The target is a cyclophilin TM1367-like domain-containing protein from Halobacteria.

Target sequence: MSDLRVTVADRDLEAEWTDDAPETRAALEAALPVAGEATRWGDELYFDLELDAPLENAREAVPEGAIAYWPAGGKLCLFWGPTPASEDGEPRAAAPVTVVGRVTDTEPLDELDGEARVRLENDRQ

Starting nanobody, numbered sequentially along the chain: QLQLVESGGGLVQAGGSMRLSCAASRNIRIYTLGWHRQAPGKQRELVAKIEFDRTDYADSVKGRFTISRDNTKNTVYLQMNSLKVEDTAVYYCAAEFPYTGESYWGQGTQVTVSS

This is the structural model for those sequences.
Amino acid sequence: MSDLRVTVADRDLEAEWTDDAPETRAALEAALPVAGEATRWGDELYFDLELDAPLENAREAVPEGAIAYWPAGGKLCLFWGPTPASEDGEPRAAAPVTVVGRVTDTEPLDELDGEARVRLENDRQ
Amino acid sequence: QLQLVESGGGLVQAGGSMRLSCAASRNIRIYTLGWHRQAPGKQRELVAKIEFDRTDYADSVKGRFTISRDNTKNTVYLQMNSLKVEDTAVYYCAAEFPYTGESYWGQGTQVTVSS
Repeated sequence: MSDLRVTVADRDLEAEWTDDAPETRAALEAALPVAGEATRWGDELYFDLELDAPLENAREAVPEGAIAYWPAGGKLCLFWGPTPASEDGEPRAAAPVTVVGRVTDTEPLDELDGEARVRLENDRQ
Repeated sequence: QLQLVESGGGLVQAGGSMRLSCAASRNIRIYTLGWHRQAPGKQRELVAKIEFDRTDYADSVKGRFTISRDNTKNTVYLQMNSLKVEDTAVYYCAAEFPYTGESYWGQGTQVTVSS
């Protein structure tokens, strides 16, 4: 049983919360379900989301599958591979972000073409 | 706010070379940087852009113009070779932040190519 279901276009992915972003997690979890038409930037999708959350343990280089929040511009971000900002092919944001969760298997995103609608929801059954 | 200031424009004879510079008020590493130009009576057009290590050029300048940057100096350059009279324009430096698409522009520098 995963913590989150992340739907990207027509595919469902499982994700887990991290434990080092408690304020961002609380804000995001309270807002679920969330969705948006996401913009593509390399192997990153992002969409507008206003949360009342600070930067927490912010970083630019993020793990594969990272779900992250950029408070300054109100963007929820999903990473699964290199972006134009990458230095060594690692997933990398354009600005410091709070990683709040992680998609456990990103393989279904390898063939994703272009922009997509993204939805996050609690995966409690 | 990101501020951009162009320099290096002026008068040059056809076939000559000129290098434009654009100084930024802060770090430019993550921005998509570009040069645009506007000739009298025409719309502003993209000339060249650079995003990290990827460059793209208008067909009219390919092989003659080179965009580059020095992140340590917060500066972007346009090297213009084999200049033609039709390259006469005001050249503008621009920067675009990836997540918001917010754009910042310089005031422009005149390039005049005489025959």

All structures and outcomes here are computed rather than measured, so every effect on binding is a prediction.

The first mutant carries Tyr99Thr in CDR3 of the starting nanobody, which serves as the template until a mutant outscores it. Tyr99 lies against the target's Glu44, Tyr46, Trp70 and Ala94, and forms hydrogen bonds to Glu44 and the Ala94 backbone. The mutant scores below the template and is set aside. It cannot be placed reliably on the target, probably because threonine is too short to fill the space of the ring or reach its polar partners.

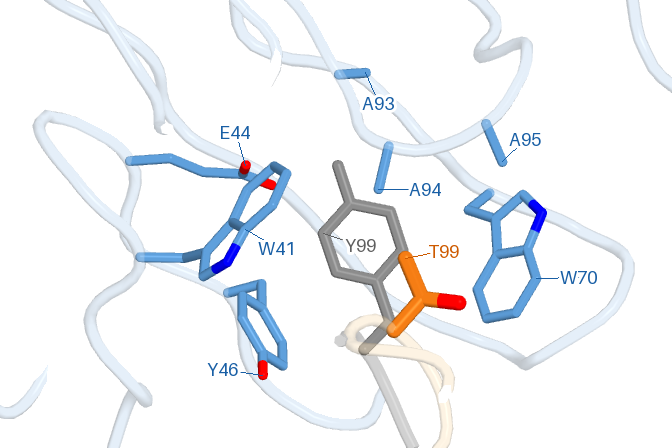
Tyr99Thr laid onto the template's pose, with the old side chain gray, the new one orange and target residues, including Glu44, Tyr46, Trp70 and Ala94, blue. Here and below, any dashes link polar atoms that lie close in one sampled model; a bond that most other predictions lack is treated as absent in the text.

Phe52Trp enlarges a CDR2 residue whose only target contact is the loop residue Pro84. This mutant scores far above the template and takes its place. Tryptophan keeps the Pro84 contact and extends to the target's Gly42, Pro82 and Thr83. Proline rings and the exposed backbone at glycine are good partners for a flat aromatic face, so the gain likely comes from the broader indole spanning two target loops.

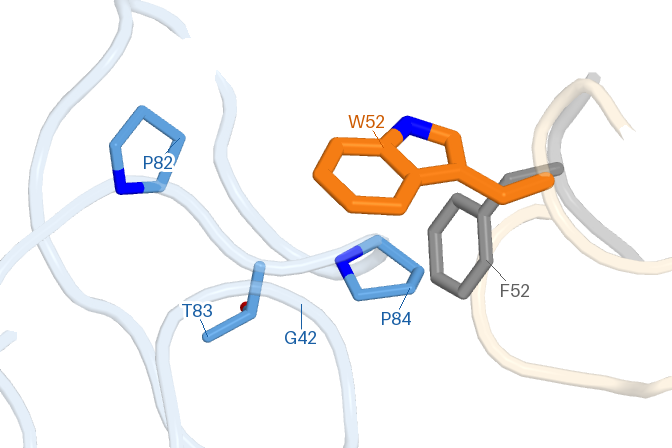
Phe52Trp with the old binder laid onto the new pose, beside target Gly42, Pro82, Thr83 and Pro84.

On the Trp52 template, Thr100Pro replaces a CDR3 residue that rests on the target's Trp70. The score falls below the template's, and threonine stays. Proline still meets Trp70, but contacts shift elsewhere: binder Arg29 loses its salt bridge to target Glu87 and moves its hydrogen bond from the backbone of Ala85 to that of Pro84. Binder Ile30 trades packing on target Trp41 for a backbone hydrogen bond, and binder Lys49 pairs with target Glu115. Proline's rigid backbone may seat the nanobody less favorably.

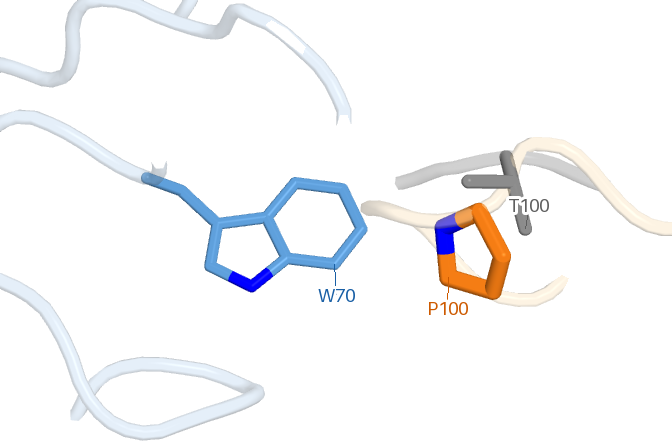
Thr100Pro beside target Trp70.

Tyr99Trp puts a larger ring in place of the tyrosine that touches the target's Tyr46 and Trp70 and bonds to Glu44 and Ala94. It scores far below the template and is dropped. No dependable pose emerges. The indole is bulkier and has no hydroxyl, which suggests that this site asks for a particular shape and hydrogen-bonding geometry as well as aromatic character.

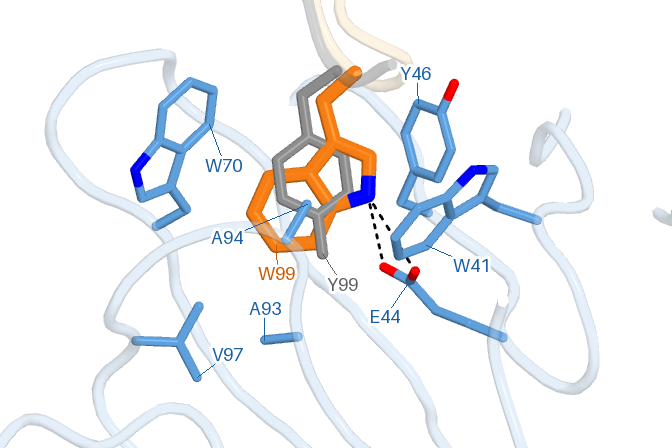
Tyr99Trp among target residues including Trp41, Glu44, Tyr46 and Trp70.

Pro98Ile alters the neighboring CDR3 residue, which leans on the target's Trp41 and makes a backbone hydrogen bond to Tyr46. The mutant scores about level with the template, so proline remains. Isoleucine reproduces both interactions. Elsewhere, binder Tyr99 gains a backbone hydrogen bond to target Lys75, binder Ile30 moves from target Trp41 to Ala94, and binder Arg29 exchanges its polar links to target Ala85 and Glu87 for simple contact with Ala85. These gains and losses may roughly cancel.

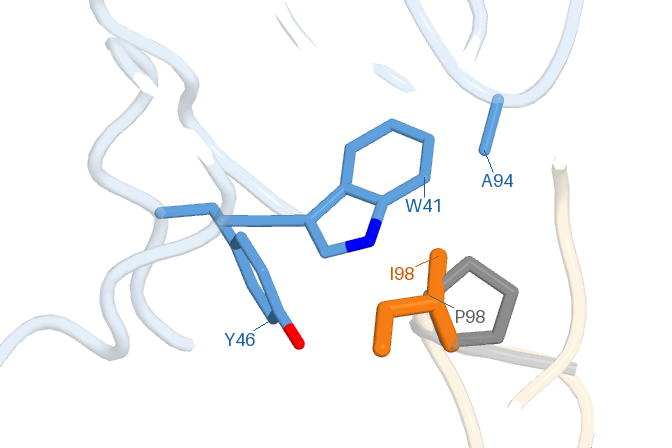
Pro98Ile with target Trp41, Tyr46 and Ala94.

In CDR2, Glu51Lys reverses the charge of a residue that only grazes the target's Trp41 in the current template. Scoring above that design, the mutant becomes the new template. Lys51 has no stable partner on the target, but its neighbor Trp52 gives up target Thr83, settles against Arg40 and Trp41, and forms a hydrogen bond to the Arg40 backbone. The benefit therefore seems indirect, although replacing a negative charge may also suit a target so rich in acidic residues.

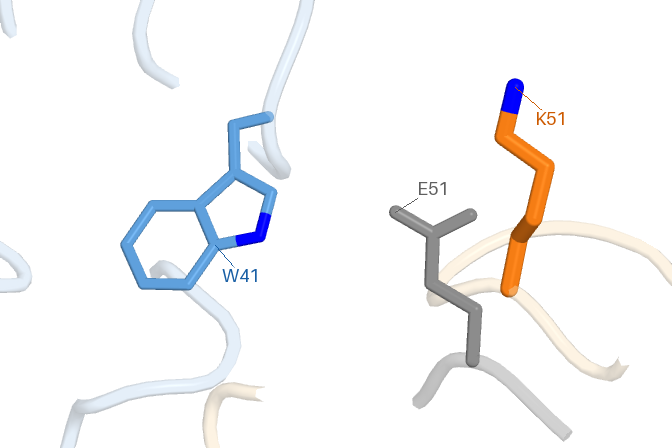
Glu51Lys near target Trp41.

Asp53Arg makes a similar charge reversal on the other side of binder Trp52, where the aspartate has no lasting target contact. The result is a score far below the template's, and Asp53 is kept. Arginine finds no steady partner either, while Trp52 returns to target Thr83 and loses its hold on Arg40 and Trp41. Added positive charge is thus not favorable everywhere, and the aspartate may help shape the turn that presents the tryptophan.

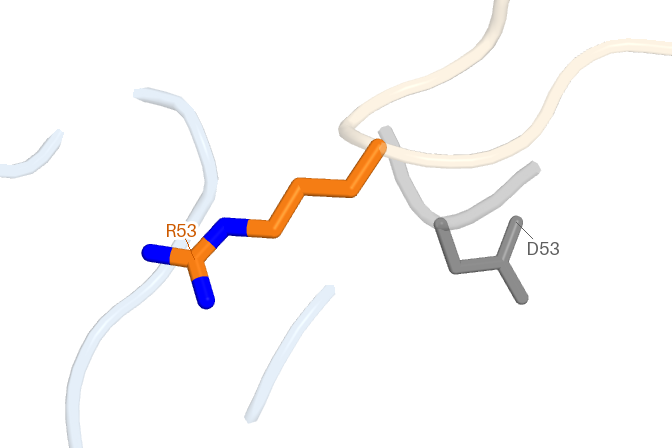
Asp53Arg with the old binder laid onto the new pose and no target residue close enough to be drawn.

Pro98Ile is next made on the template containing Lys51, where proline still contacts the target's Trp41 and bonds through its backbone to Tyr46. Here it scores far below the template and is not adopted. The mutant has no trustworthy pose, so contacts cannot explain why a previously neutral replacement is now costly. The backgrounds differ only at binder position 51, which suggests that CDR2 and CDR3 influence each other.

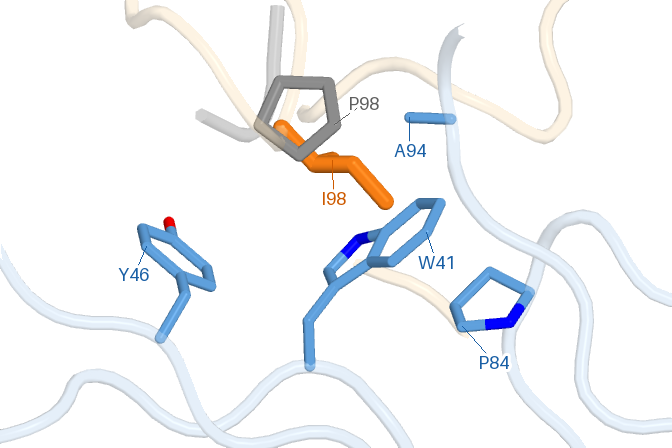
Pro98Ile laid onto the template's pose, with target Trp41, Tyr46, Pro84 and Ala94.

A double mutant combines Pro98Ile with Thr100Ser, changing the proline at the target's Trp41 and Tyr46 and the threonine at its Trp70. The pair scores above the template, and both replacements are carried forward. Ile98 and Ser100 retain their predecessors' contacts, while binder Ile30 gains target Ala94, and both it and binder Arg29 let go of target Ala85. Comparison with the preceding mutant shows that serine helps when Ile98 is present, perhaps because a smaller residue gives the loop room to accommodate isoleucine. Its effect alongside Pro98 is untested.

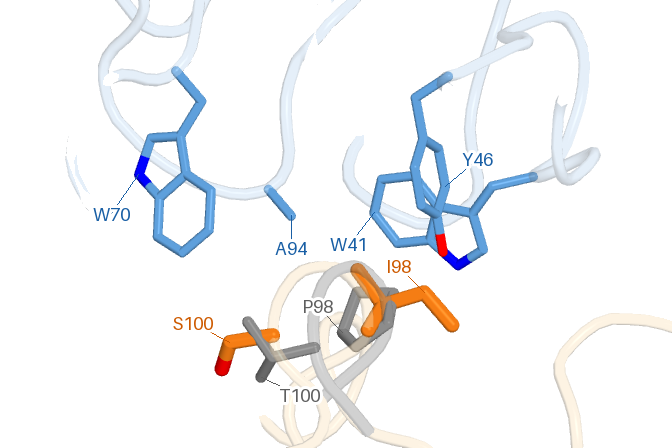
Pro98Ile and Thr100Ser with target Trp41, Tyr46, Trp70 and Ala94.

Phe97Arg and Ser100Phe are introduced together on this new template. Both original residues touch the target's Trp70, and Phe97 also reaches Ala94. This combination scores far below the template and is discarded. Its position on the target is uncertain. A charge in place of a nonpolar ring, or a bulky ring in place of serine, could disturb the packing around Trp70, but the two effects cannot be separated.

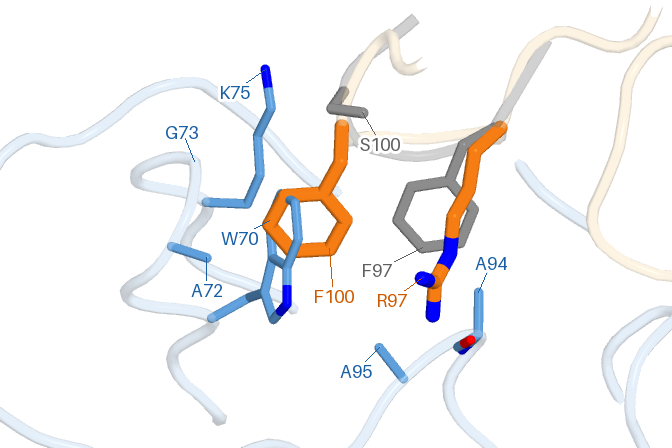
Phe97Arg and Ser100Phe laid onto the template's pose, near target residues including Trp70, Lys75 and Ala94.

Asp53Arg is tried with Ile98 and Ser100 in place, the aspartate still lacking any steady target contact. The mutant scores below the template, which is retained. Arginine again makes no consistent contact, and binder Trp52 loses its hydrogen bond to the backbone of target Arg40. Losing this bond in both backgrounds supports the inference that position 53 acts through its neighbor.

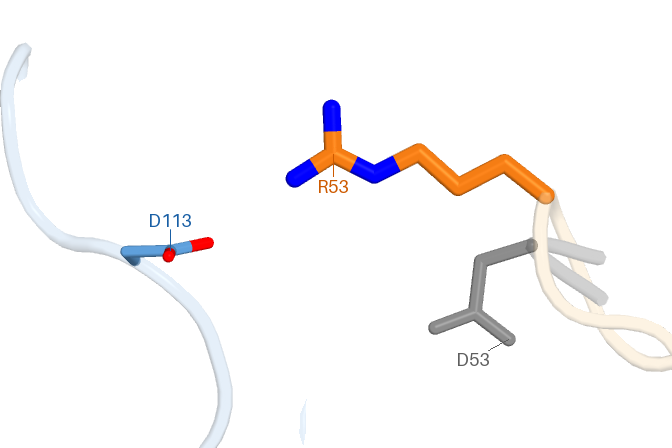
Asp53Arg with target Asp113.

Ile98Tyr places an aromatic side chain where isoleucine sits against the target's Trp41 and makes a backbone hydrogen bond to Tyr46. Its score comes in below the template's, so Ile98 stays. Tyrosine preserves both interactions, and the contacts do not account for the decline. A compact aliphatic side chain may simply fit more easily here.

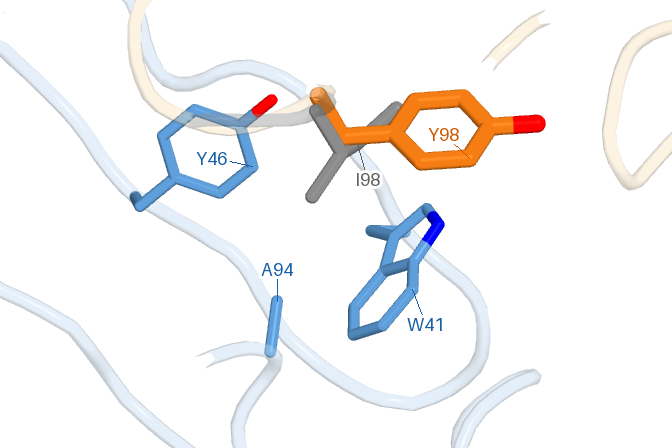
Ile98Tyr with target Trp41, Tyr46 and Ala94.

Phe97Thr and Tyr99Arg replace two CDR3 rings at once. Phe97 touches the target's Trp70 and Ala94, while Tyr99 lies among Glu44, Tyr46, Trp70, Ala94 and now Ala95, with both its hydrogen bonds intact. The double mutant scores far below the template and is not kept. No reliable complex is predicted. Loss of aromatic packing is a plausible cause, although the share due to each replacement is unknown.

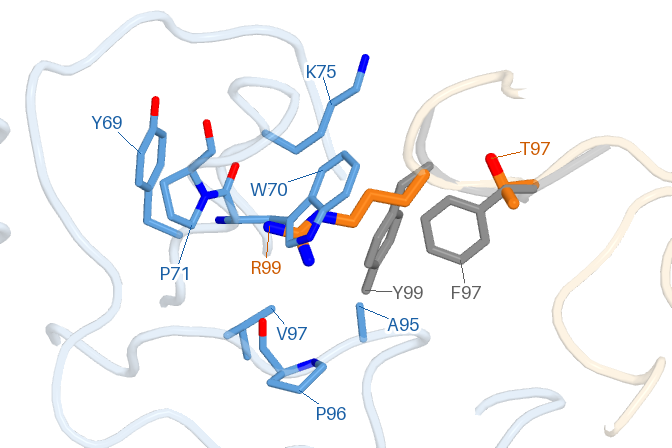
Phe97Thr and Tyr99Arg laid onto the template's pose, near target residues including Trp70, Lys75 and Ala95.

In CDR1, Arg29Lys changes a residue whose only target contact in this template is Pro84. The two designs score about the same, and arginine is retained. Lysine lies along the target's Pro84 and Ala85, suggesting that another long, positively charged side chain can stand in for arginine at this loop.

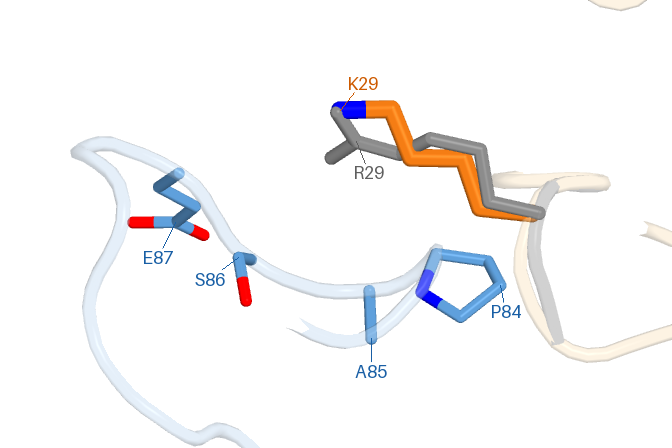
Arg29Lys beside target Pro84, Ala85, Ser86 and Glu87.

Arg29Met exchanges the same arginine, resting on target Pro84, for a long but uncharged residue. This mutant scores far below the template and is left behind. It yields no convincing pose. Since lysine is tolerated and methionine is not, charge probably matters, perhaps through attraction to the target's nearby Glu87. That residue forms a salt bridge with Arg29 in the starting design, though not in the current template.

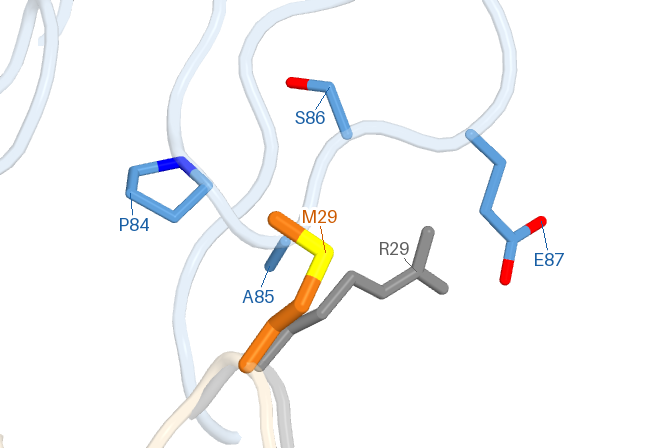
Arg29Met laid onto the template's pose, beside target Pro84, Ala85, Ser86 and Glu87.

Trp52Phe restores the starting residue where tryptophan now covers the target's Arg40, Trp41, Gly42 and Pro84 and bonds to the Arg40 backbone. The reversion scores far below the template, and Trp52 stays. Phenylalanine reaches only Gly42 and Pro84. Its smaller ring has no NH to donate a hydrogen bond, so both reduced coverage and the missing bond probably weaken predicted binding.

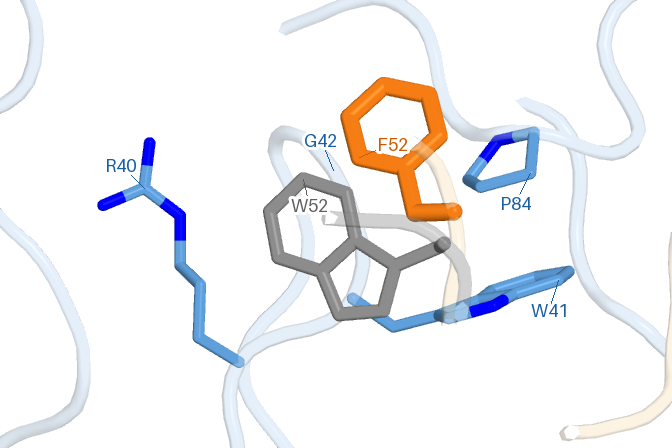
Trp52Phe with target Arg40, Trp41, Gly42 and Pro84.

Tyr99Lys puts a flexible, positive side chain in place of the ring that bonds to the target's Glu44 and Ala94 and touches Tyr46, Trp70 and Ala95. It scores far below the template and is rejected. The mutant cannot be positioned with confidence. Lysine could in principle pair with Glu44, but like the other replacements at this position, it presumably cannot supply tyrosine's combination of a fitted ring and a terminal hydroxyl.

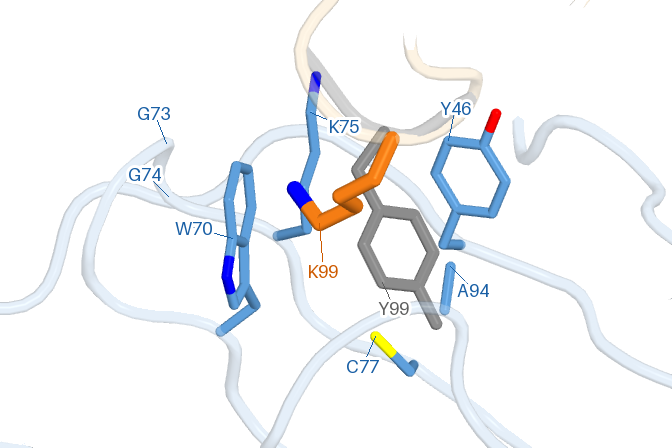
Tyr99Lys laid onto the template's pose, near target residues including Tyr46, Trp70, Lys75 and Ala94.

The highest-ranked design in the series carries Glu51Lys, Phe52Trp, Pro98Ile and Thr100Ser. It scores far above the starting nanobody, and its interface is predicted with confidence.

Its sequence is: QLQLVESGGGLVQAGGSMRLSCAASRNIRIYTLGWHRQAPGKQRELVAKIKWDRTDYADSVKGRFTISRDNTKNTVYLQMNSLKVEDTAVYYCAAEFIYSGESYWGQGTQVTVSS

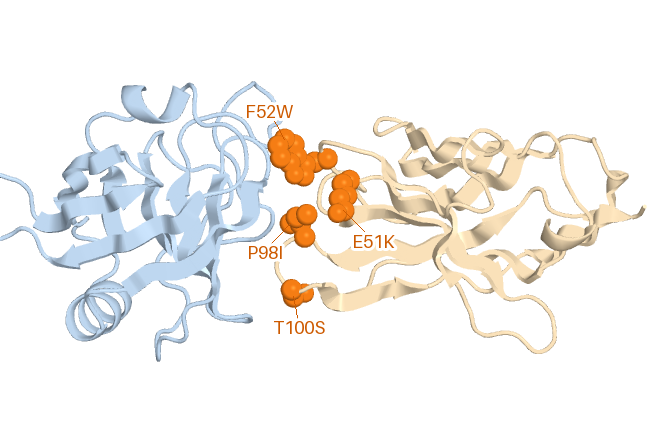
The whole final complex, with the target pale blue, the binder pale orange and the side chains that differ from the start shown as orange spheres.

The predictions favor a binder anchored by two aromatic residues. Tyr99 fits among the target's Tyr46, Trp70, Ala94 and Ala95 while bonding to Glu44 and the Ala94 backbone, and threonine, tryptophan and lysine are all poorer in its place. Trp52 spans the target's Arg40, Trp41, Gly42 and Pro84, where phenylalanine appears too small. Around these anchors, the favored CDR3 keeps Phe97 against target Trp70, although that position is never varied alone. It also pairs an aliphatic Ile98 on target Trp41 with a small Ser100, two residues best chosen together.

At the edges of the interface, the predictions favor a positive side chain at binder position 29, lysine over glutamate at 51 and aspartate over arginine at 53, the last two apparently because they help position Trp52. They argue against replacing either anchor, removing the charge at 29, placing tyrosine at 98 or proline at 100, and combining Lys51 with Ile98 while threonine remains at 100.